# Building a nanobody against the Pedobacter RNA polymerase alpha C-terminal domain protein

The site on this target poses a mixed chemical problem. A greasy loop lies beside helices that carry several positive charges, with a few acidic and aromatic residues between them. A binder has to bury the oily parts without leaving the charged ones unanswered. The target is the RNA polymerase alpha subunit C-terminal domain-containing protein from Pedobacter, and the binder is a nanobody, a single antibody domain that reaches its target mostly through three loops, CDR1 to CDR3. Every verdict on binding below rests on computed interface scores, not laboratory measurements, and the structures are models too.

Target sequence: MRKITYNEYLEALEKVNIFHRQVQRELAEAGVSVKKYENNTADGNLISLLQKRGSKRMLYAITSFLQSESIYNKIPFLSIEEVSIAFFVGKYTLNQLKSIRNLGPSSLLLLNKILLDAGYGLSLK

Starting nanobody, the first template: EVQLVESGGGLVQAGGSLRLSCAASGFTVGRYDMYWYRQAPGKEREWVAAIYSNGRTYYADSVKGRFTISRDNSKNTVYLQMNSLKPEDTAVYYCNVILHERYEPAKNYWGQGTQVTVSS

This is the structural model for those sequences.
Amino acid sequence: MRKITYNEYLEALEKVNIFHRQVQRELAEAGVSVKKYENNTADGNLISLLQKRGSKRMLYAITSFLQSESIYNKIPFLSIEEVSIAFFVGKYTLNQLKSIRNLGPSSLLLLNKILLDAGYGLSLK
Amino acid sequence: EVQLVESGGGLVQAGGSLRLSCAASGFTVGRYDMYWYRQAPGKEREWVAAIYSNGRTYYADSVKGRFTISRDNSKNTVYLQMNSLKPEDTAVYYCNVILHERYEPAKNYWGQGTQVTVSS
């Protein structure tokens, strides 16, 4: 019986992200109101979204990671509370996020789901 | 097709100046945040300067007061004016934008880079 590797799991997750957003687009084009649209502009930034929808463990891991990225000039934000969702999703891939200290597979899945619900999809590479 | 093309790099003595350009195509520069990064040999790429869509500018501490990011929307171009150059500014400089359209993946675009070499 073959085990699925973490990398194979992330490959599947990317396909889920692509398909999920395809469905969201199709629903928007058909005029079906989708609550996620009302959220994404109002929340504007990543940390606010994660405070509302995430776990304390995931939030701690992401904030610690982003604080390090800011300190070492890897991201163009003076405060991590200013990091936009669009920037985060465009800057970081699933492959990079899997390496974040204290961000295990269940936390990464939750993060991906929160972002998908807000209309954003993480890419694998 | 989105493209970013950097130019203006070269060899300059310490204390000198250079102006880098990033010509953009496939999107409107003034609508998105634009960034400059640099990467020295053997080091990780680091952020240098940002110009946000609202016109605000931000700089890494190591370049603050010496570098100025600006844009010319009529030419769809972002600039990095680099003054008082130091040998530690030696790096390949990259222009960067992240584009996100609703229901599309965010796409992270980089230019090819332009080499800046500062001799002592």
């Amino acid at each position: 019986m073959r085990k699925i590797t973490y990398n194979e799991y992330l490959e599947a997750l990317e396909k889920v992200n692509i398909f999920h957003r395809q469905v969201q687009r199709e629903l928007a084009e058909a005029g079906v109101s989708v609550k996620k649209y009302e959220n994404n502009t109002a929340d504007g930034n990543l940390i606010s979204l994660l405070q509302k929808r995430g776990s304390k463990r995931m939030l701690y891991a992401i904030t610690s990671f982003l604080q390090s990225e800011s300190i070492y000039n890897k991201i163009p934000f003076l405060s991590i509370e200013e990091v936009s969702i669009a920037f985060f999703v465009g800057k970081y891939t699933l492959n990079q996020l899997k390496s974040i200290r204290n961000l295990g597979p269940s936390s990464l899945l939750l993060l991906n789901k929160i972002l998908l619900d807000a209309g954003y999809g993480l890419s694998l590479k | 097709e989105v493209q970013l093309v950097e130019s203006g790099g070269g060899l300059v003595q310490a204390g000198g100046s250079l102006r880098l350009s990033c010509a953009a195509s496939g999107f409107t520069v003034g609508r998105y945040d634009m960034y400059w990064y640099r990467q020295a040999p053997g080091k990780e790429r680091e952020w240098v300067a940002a110009i946000y869509s609202n016109g605000r500018t931000y700089y890494a501490d190591s370049v603050k007061g010496r570098f100025t990011i600006s844009r010319d929307n009529s030419k769809n171009t972002v600039y990095l004016q680099m003054n008082s150059l130091k040998p530690e500014d030696t790096a390949v400089y990259y222009c960067n934008v992240i584009l996100h359209e609703r229901y599309e993946p965010a796409k992270n675009y980089w230019g090819q880079g332009t080499q800046v070499t500062v001799s002592s």

Residues are numbered sequentially along each chain as shown, not by an antibody scheme.

## 1. A106G

This mutant replaced Ala106, in the binder's CDR3, with glycine. It was a poorer predicted binder, so the template did not change. In the template, the alanine's small side chain rested against the target's Val89. Gly106 could not be placed with any certainty. Glycine has no side chain to offer a hydrophobic neighbor, which may be why the swap cost something.

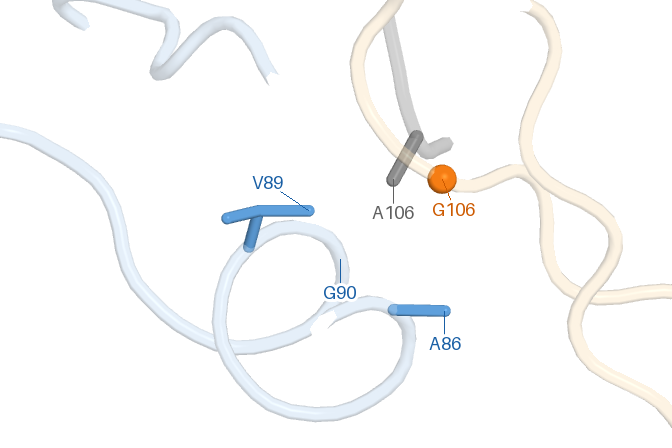
A106G in the binder, with the old side chain in gray, the new residue in orange and the target's Ala86, Val89 and Gly90 in blue. Dashes in these pictures mark polar contacts in a single prediction; the description keeps to bonds found in a majority of the models.

## 2. E104L

Here Glu104, also in CDR3, became leucine. By the score the mutant was inferior, and the template was kept. Glu104 had formed a salt bridge with the target's Arg25, whereas the model gave no reliable position for Leu104. The loss of a settled contact with Arg25 probably counted against it.

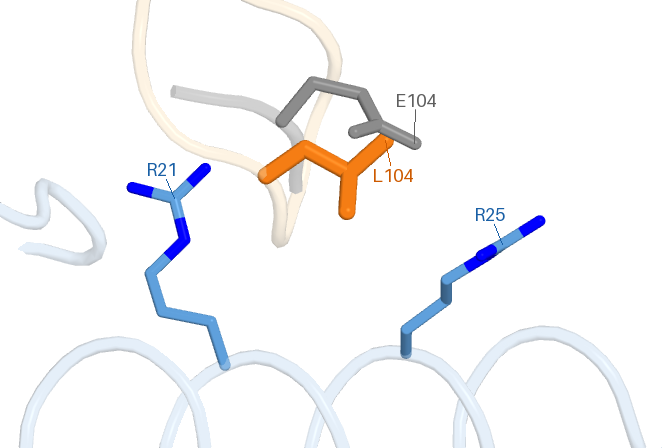
E104L in the binder, beside the target's Arg21 and Arg25.

## 3. Y52N + R102P

Two swaps came together: Tyr52 in CDR2 to asparagine, and Arg102 in CDR3 to proline. The mutant was predicted to bind about as well as the template, which stayed in place. Tyr52's side chain had hydrogen-bonded to the backbone of the target's Pro76, and Asn52 held no lasting contact. Residue 102 had none before or after. The binder also shifted on the target: Pro105 lost its packing against Arg21, while the backbones of Tyr103 and Glu104 gained hydrogen bonds to that same arginine. Those gains may have offset the losses.

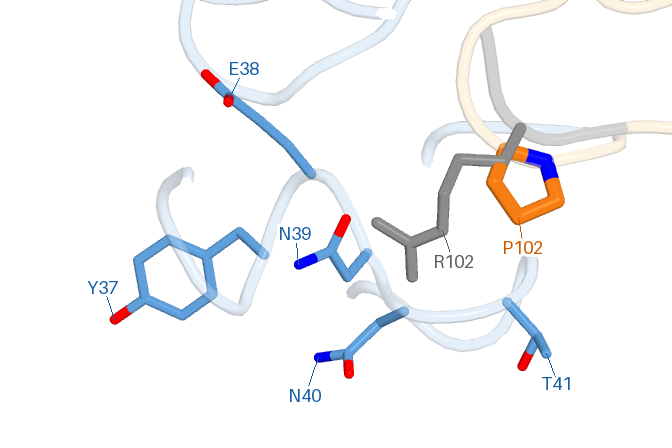
R102P in the binder, near the target's Tyr37, Glu38, Asn39, Asn40 and Thr41.

## 4. R102E + Y103N

This mutant changed two neighbors in CDR3, Arg102 to glutamate and Tyr103 to asparagine. It was far less likely to bind, by the model, and was not carried forward. Arg102 had no steady partner to lose. Tyr103 did: it lay across the target's Gln24, Arg25 and Ala28. Neither new residue could be positioned confidently. Asparagine is smaller than tyrosine and has no aromatic ring, so it could hardly cover the same surface, though the pair of swaps leaves the blame unassigned.

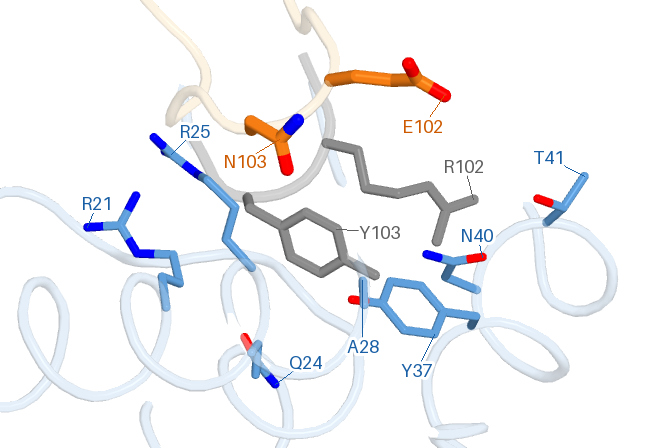
R102E and Y103N laid onto the earlier design's pose, with the target's Arg21, Gln24, Arg25, Ala28, Tyr37, Asn40 and Thr41.

## 5. Y58R + H100S

Tyr58 in CDR2 became arginine, and His100 in CDR3 became serine. The result was a far better predicted binder, and it became the new template. Tyr58 had only packed against the target's Leu78; Arg58 kept that contact and added a salt bridge with Glu82. Ser100 gave up His100's contact with Tyr120 but stayed against Ala86 and formed a backbone-to-backbone hydrogen bond with Glu38. Nearby, Tyr103 gained a similar bond with Gly119, and Glu104 packed against Arg25. The new charge pairing with Glu82 is a plausible contributor, but the two swaps were not tested apart.

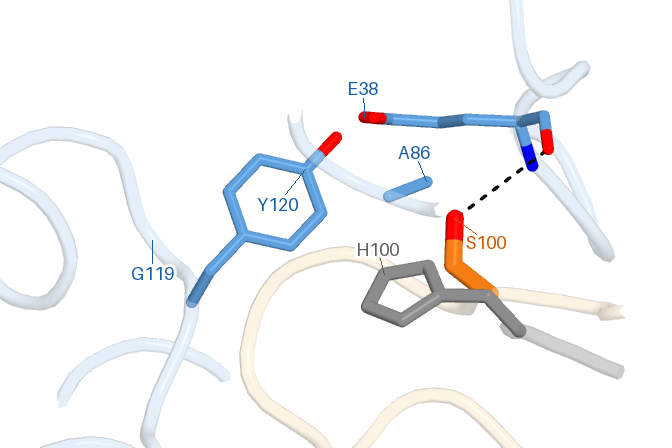
H100S in the binder, with the target's Glu38, Ala86, Gly119 and Tyr120.

## 6. Y52L + E101V

In this mutant Tyr52 became leucine and Glu101, in CDR3, became valine. It was predicted to bind far worse, and the template stood. Tyr52 had hydrogen-bonded to Pro76's backbone and packed against Phe77 on the target; Leu52 kept neither contact. Glu101 had lain along the target's Lys36 and Tyr37, while Val101 touched Lys35 instead. Trp47 and Arg58 also came away from Leu78. Valine brings no negative charge to this lysine-rich stretch, which may be part of the reason.

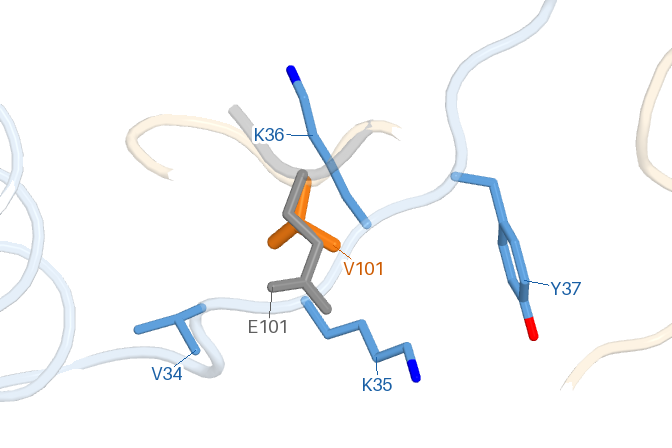
E101V in the binder, near the target's Val34, Lys35, Lys36 and Tyr37.

## 7. Y52Q + Y103P

Tyr52 was swapped for glutamine and Tyr103 for proline. By the score this mutant was inferior to the template, which was retained. Gln52 lost the contacts with Pro76 and Phe77. Pro103 still met the target's Gln24 and Arg25 but gave up Ala28 and the backbone bond with Gly119. Glu44 gained packing against Lys74, yet Trp47 and Arg58 lost Leu78, and Glu104 lost its packing against Arg25. Proline's small, non-aromatic ring probably covered too little of the helix.

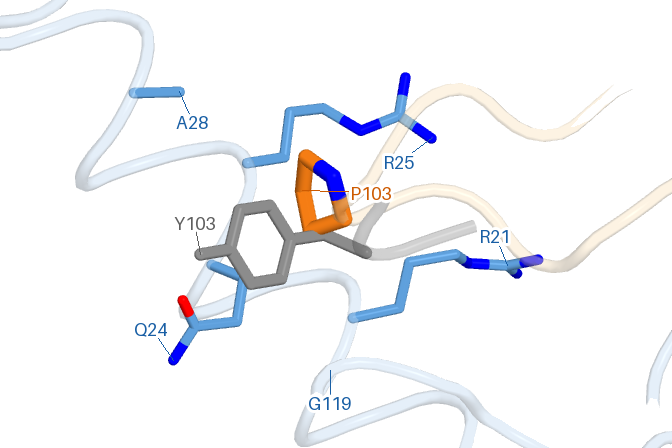
Y103P in the binder, with the target's Arg21, Gln24, Arg25, Ala28 and Gly119.

## 8. R58Y + E101G

This mutant returned position 58 to tyrosine and made Glu101 a glycine. It was less likely to bind, by the model, so the template remained. Arg58's salt bridge with the target's Glu82 disappeared, and Tyr58 only grazed Glu82 and Leu78. Gly101 lost Lys36 and Tyr37, making slight contact with Gly119 and Tyr120. Tyr103's backbone gained a hydrogen bond to Arg25, while Glu104 lost its packing there. Tyrosine has no positive charge with which to answer Glu82, a likely part of the cost.

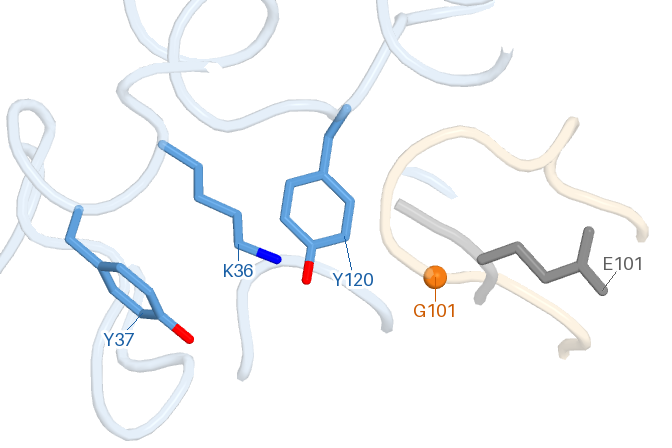
E101G in the binder, beside the target's Lys36, Tyr37 and Tyr120.

## 9. Y103Q

Only one residue changed here, Tyr103 to glutamine. The mutant was a far poorer predicted binder, and the template was left alone. Gln103 still touched the target's Gln24 and Arg25, but its contacts with Ala28 and Gly119 were gone, including the backbone hydrogen bond. With no second swap to share the blame, the loss belongs to this position. Glutamine lacks the broad aromatic face of tyrosine, which probably explains the poorer cover.

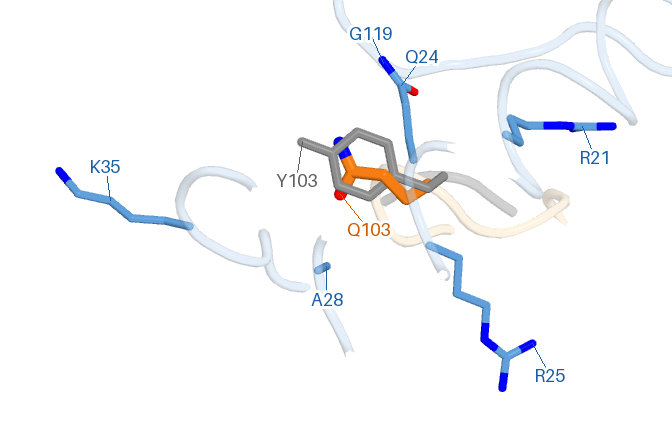
Y103Q in the binder, with the target's Arg21, Gln24, Arg25, Ala28, Lys35 and Gly119.

## 10. Y35F + Y103F

Two tyrosines, Tyr35 in CDR1 and Tyr103 in CDR3, became phenylalanines. The mutant was predicted to bind worse, and the template held. Phe35 packed against the target's Pro76 and Phe87 just as Tyr35 had. Phe103 likewise kept Gln24, Arg25, Ala28 and Gly119, with the backbone bond intact. Each swap removed only a hydroxyl group, and the modelled contacts do not show why that mattered.

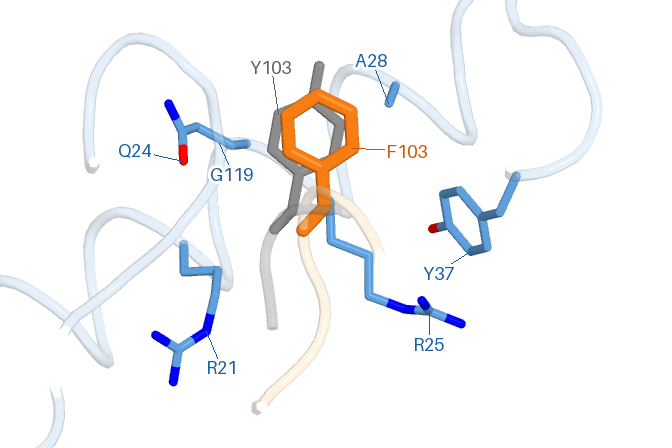
Y103F in the binder, near the target's Arg21, Gln24, Arg25, Ala28, Tyr37 and Gly119.

## 11. Y59F + N108D

Tyr59 in CDR2 became phenylalanine, and Asn108 in CDR3 became aspartate. By the score the mutant was level with the template, which was not replaced. Both positions sat at the edge of the interface, 59 grazing the target's Leu78 and 108 grazing Gly90, and the new residues did the same. Glu104 lost its packing against Arg25, without a visible penalty. Contacts this slight probably left little to gain or lose.

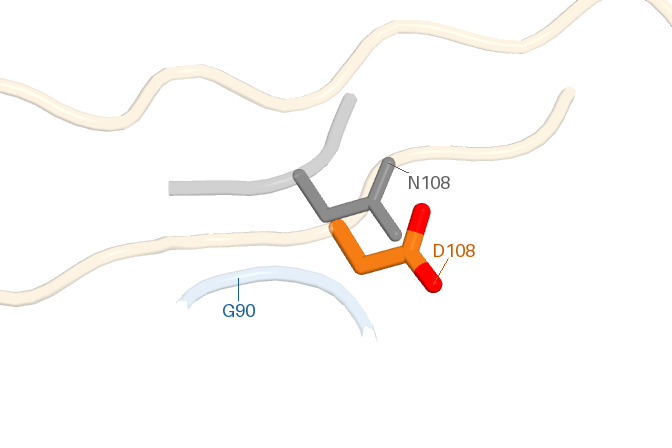
N108D in the binder, beside the target's Gly90.

## 12. D33E + Y103L

Asp33 in CDR1 was lengthened to glutamate, and Tyr103 became leucine. This was a poorer predicted binder, and the template was unchanged. Asp33 had packed against the target's Asn40; Glu33 only brushed Phe77. Leu103 kept Gln24 and the backbone bond with Gly119, and its backbone gained a hydrogen bond to Arg25, but it lost Ala28. Trp47 and Arg58 also left Leu78, and Glu104 left Arg25. Leucine is greasy but not aromatic, and may have been a weak stand-in for tyrosine.

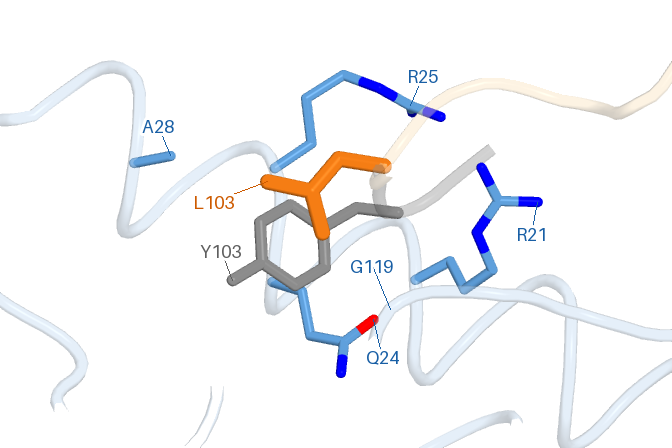
Y103L in the binder, with the target's Arg21, Gln24, Arg25, Ala28 and Gly119.

## 13. N108E

A single swap turned Asn108 into glutamate. The mutant was more likely to bind, by the model, and became the new template. Asn108 had barely met the target's Gly90, whereas Glu108 formed a salt bridge with Lys91. The negative charge, on a side chain long enough to reach the lysine, probably accounts for the gain.

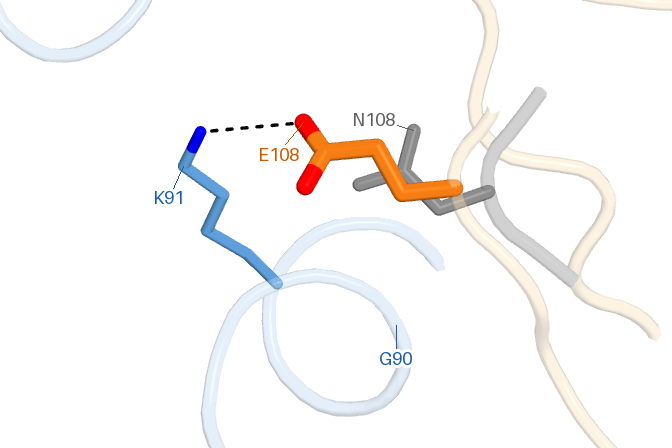
N108E in the binder, near the target's Gly90 and Lys91.

## 14. Y35R + Y103H

Tyr35 became arginine and Tyr103 became histidine. The mutant was far inferior by the score, and the template was kept. Arg35 left the target's Pro76 and Phe87 for Phe77 and a salt bridge with Glu82. His103 held on to Gly119 alone. The binder shifted: Phe27 and Tyr32 found Tyr37, but Glu44 lost its salt bridge with Lys74, and Trp47 lost its backbone bond with Asn73 and its packing against Ile75. One new charge pair probably could not repay such broad losses.

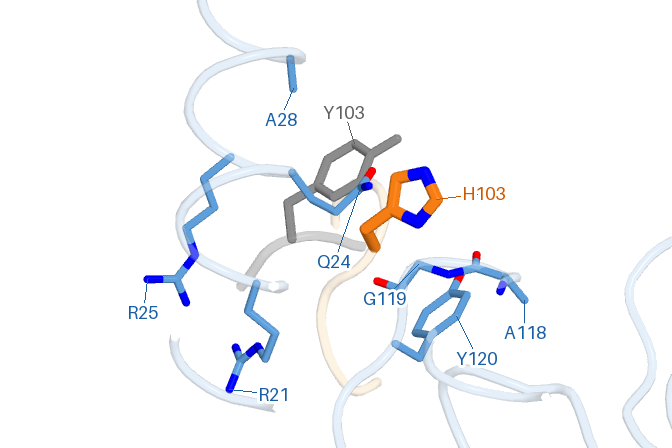
Y103H in the binder, with the target's Arg21, Gln24, Arg25, Ala28, Ala118, Gly119 and Tyr120.

## 15. R102Q + P105Q

Two CDR3 residues, Arg102 and Pro105, both became glutamine. The mutant was predicted to bind no better and no worse, so the template stayed. Arg102 had packed against the target's Tyr120; Gln102 kept that, added Gly119, and hydrogen-bonded to the backbone of Ala118. Gln105 bonded with Arg21 and Ser123, where Pro105 had barely met Arg21. The contacts do not explain why these additions brought no predicted gain.

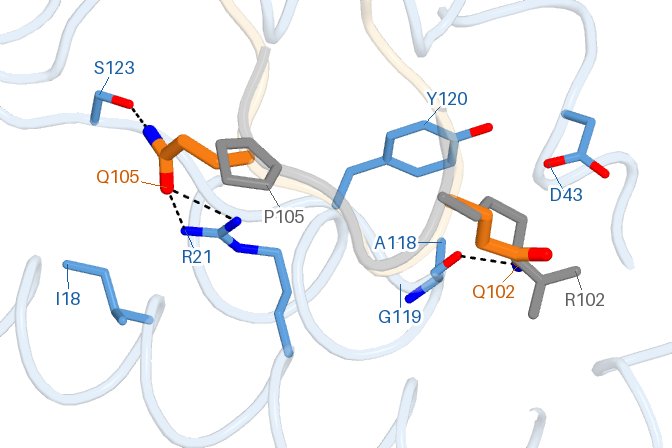
R102Q and P105Q in the binder, with the target's Ile18, Arg21, Asp43, Ala118, Gly119, Tyr120 and Ser123.

## 16. A50S + E104M

Ala50 in CDR2 became serine, and Glu104 became methionine. This mutant was a better predicted binder and took over as the template. Ala50 had only skimmed the target's Pro76, while Ser50's side chain hydrogen-bonded to that residue's backbone. Met104 gave up Glu104's salt bridge with Arg25 and its backbone bond to Arg21, yet still packed against Arg25. Trp47 gained Phe77. Serine's polar hydroxyl may have helped at Pro76, but the two swaps cannot be separated.

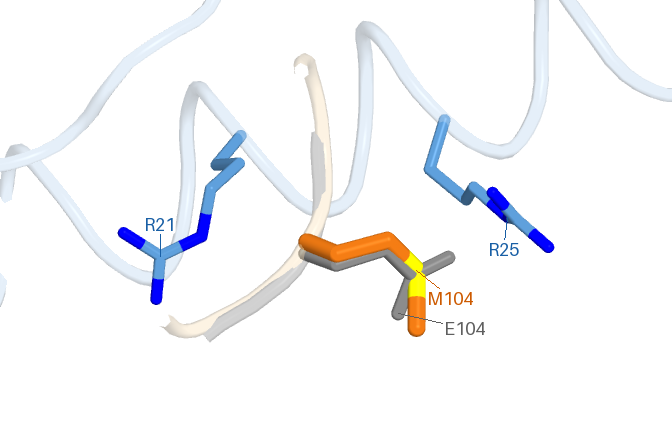
E104M in the binder, beside the target's Arg21 and Arg25.

## 17. R102Q + Y103T

Arg102 became glutamine and Tyr103 became threonine. The mutant was far less likely to bind, by the model, and the template was retained. Arg102 had packed against the target's Ala118, Gly119 and Tyr120; Gln102 moved to Lys36 and the backbones of Val34 and Lys35. Thr103 kept Gln24 and Arg25 but lost Ala28 and Gly119. Asp33 and Ala106 gained Asn40 and Val89, while Trp47 and Tyr52 lost Phe77, and Ser100 lost its bond to Ala86's backbone. Threonine is probably too small to fill tyrosine's place.

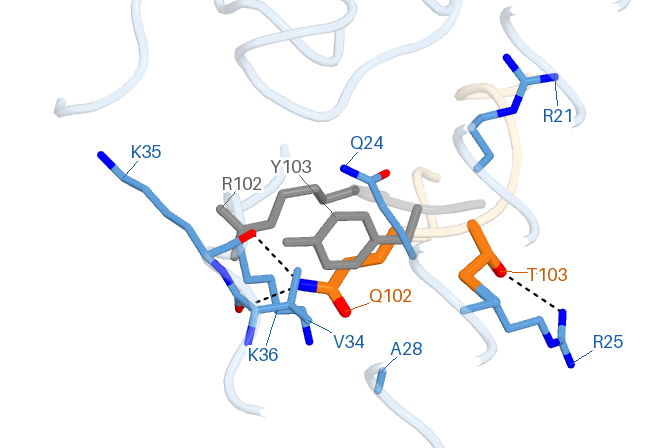
R102Q and Y103T in the binder, near the target's Arg21, Gln24, Arg25, Ala28, Val34, Lys35 and Lys36.

## 18. S100T + E108N

Ser100 became threonine, and Glu108 went back to asparagine. The mutant was predicted to bind worse than the template, which was kept. Thr100 preserved the hydrogen bond to the backbone of the target's Ala86 and added contact with Tyr120. Asn108 lost the salt bridge with Lys91 and only skimmed Gly90. Ala106 gained Val89, and Arg102 lost Gly119. Neutral asparagine cannot pair with a lysine's charge, which probably contributed.

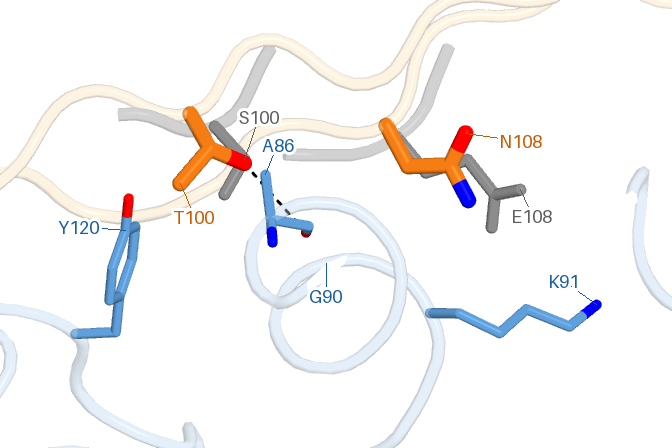
S100T and E108N in the binder, with the target's Ala86, Gly90, Lys91 and Tyr120.

## The best design

The best design overall was the mutant from trial 16. It carried Y58R, H100S, N108E, A50S and E104M, and was a far better predicted binder than the starting nanobody.

Final nanobody: EVQLVESGGGLVQAGGSLRLSCAASGFTVGRYDMYWYRQAPGKEREWVASIYSNGRTRYADSVKGRFTISRDNSKNTVYLQMNSLKPEDTAVYYCNVILSERYMPAKEYWGQGTQVTVSS

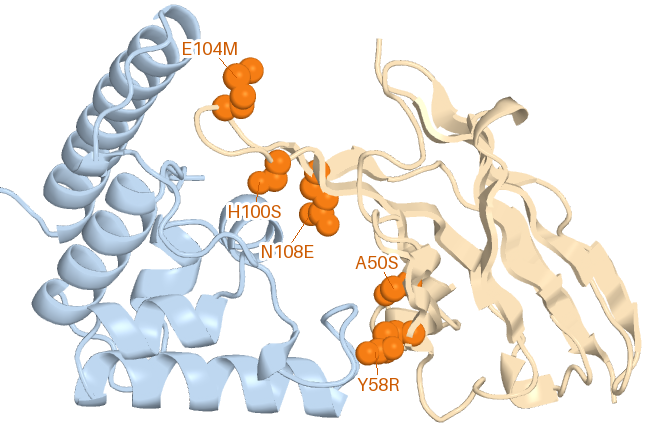
The whole final complex, with the target in pale blue, the binder in pale orange, and the side chains that differ from the start as orange spheres.

## What this target wants from a binder

The predictions favor tyrosine at binder position 103 above all. It covered the target's Gln24, Arg25, Ala28 and Gly119, and every replacement tried there scored worse. Only glutamine was tested alone, so the share of blame in the other mutants is uncertain.

Opposite charges are favored at two edges. Glutamate at 108 suits Lys91, and this is the clearest gain because the swap stood alone; aspartate, tried earlier with another swap, made no such pair. Arginine at 58 suits Glu82, though its evidence comes only from paired swaps.

Against the loop from Asn73 to Leu78, the final model uses Trp47, Tyr52 and Tyr35 for bulk, Ser50 for a hydrogen bond, and Glu44 for Lys74. Replacing Tyr52 brought anything from no change to a large predicted loss, always alongside another swap, so keeping it is the cautious choice. At 104, leucine scored worse, while methionine appeared in a better mutant that also carried A50S; contact with Arg25 seems worth keeping, but a salt bridge does not look essential.

What the predictions advise against is shrinking Tyr103 or stripping its aromatic ring, removing the charge at 108, and, more tentatively, replacing Glu101 near the lysines or trimming Ala106 to glycine.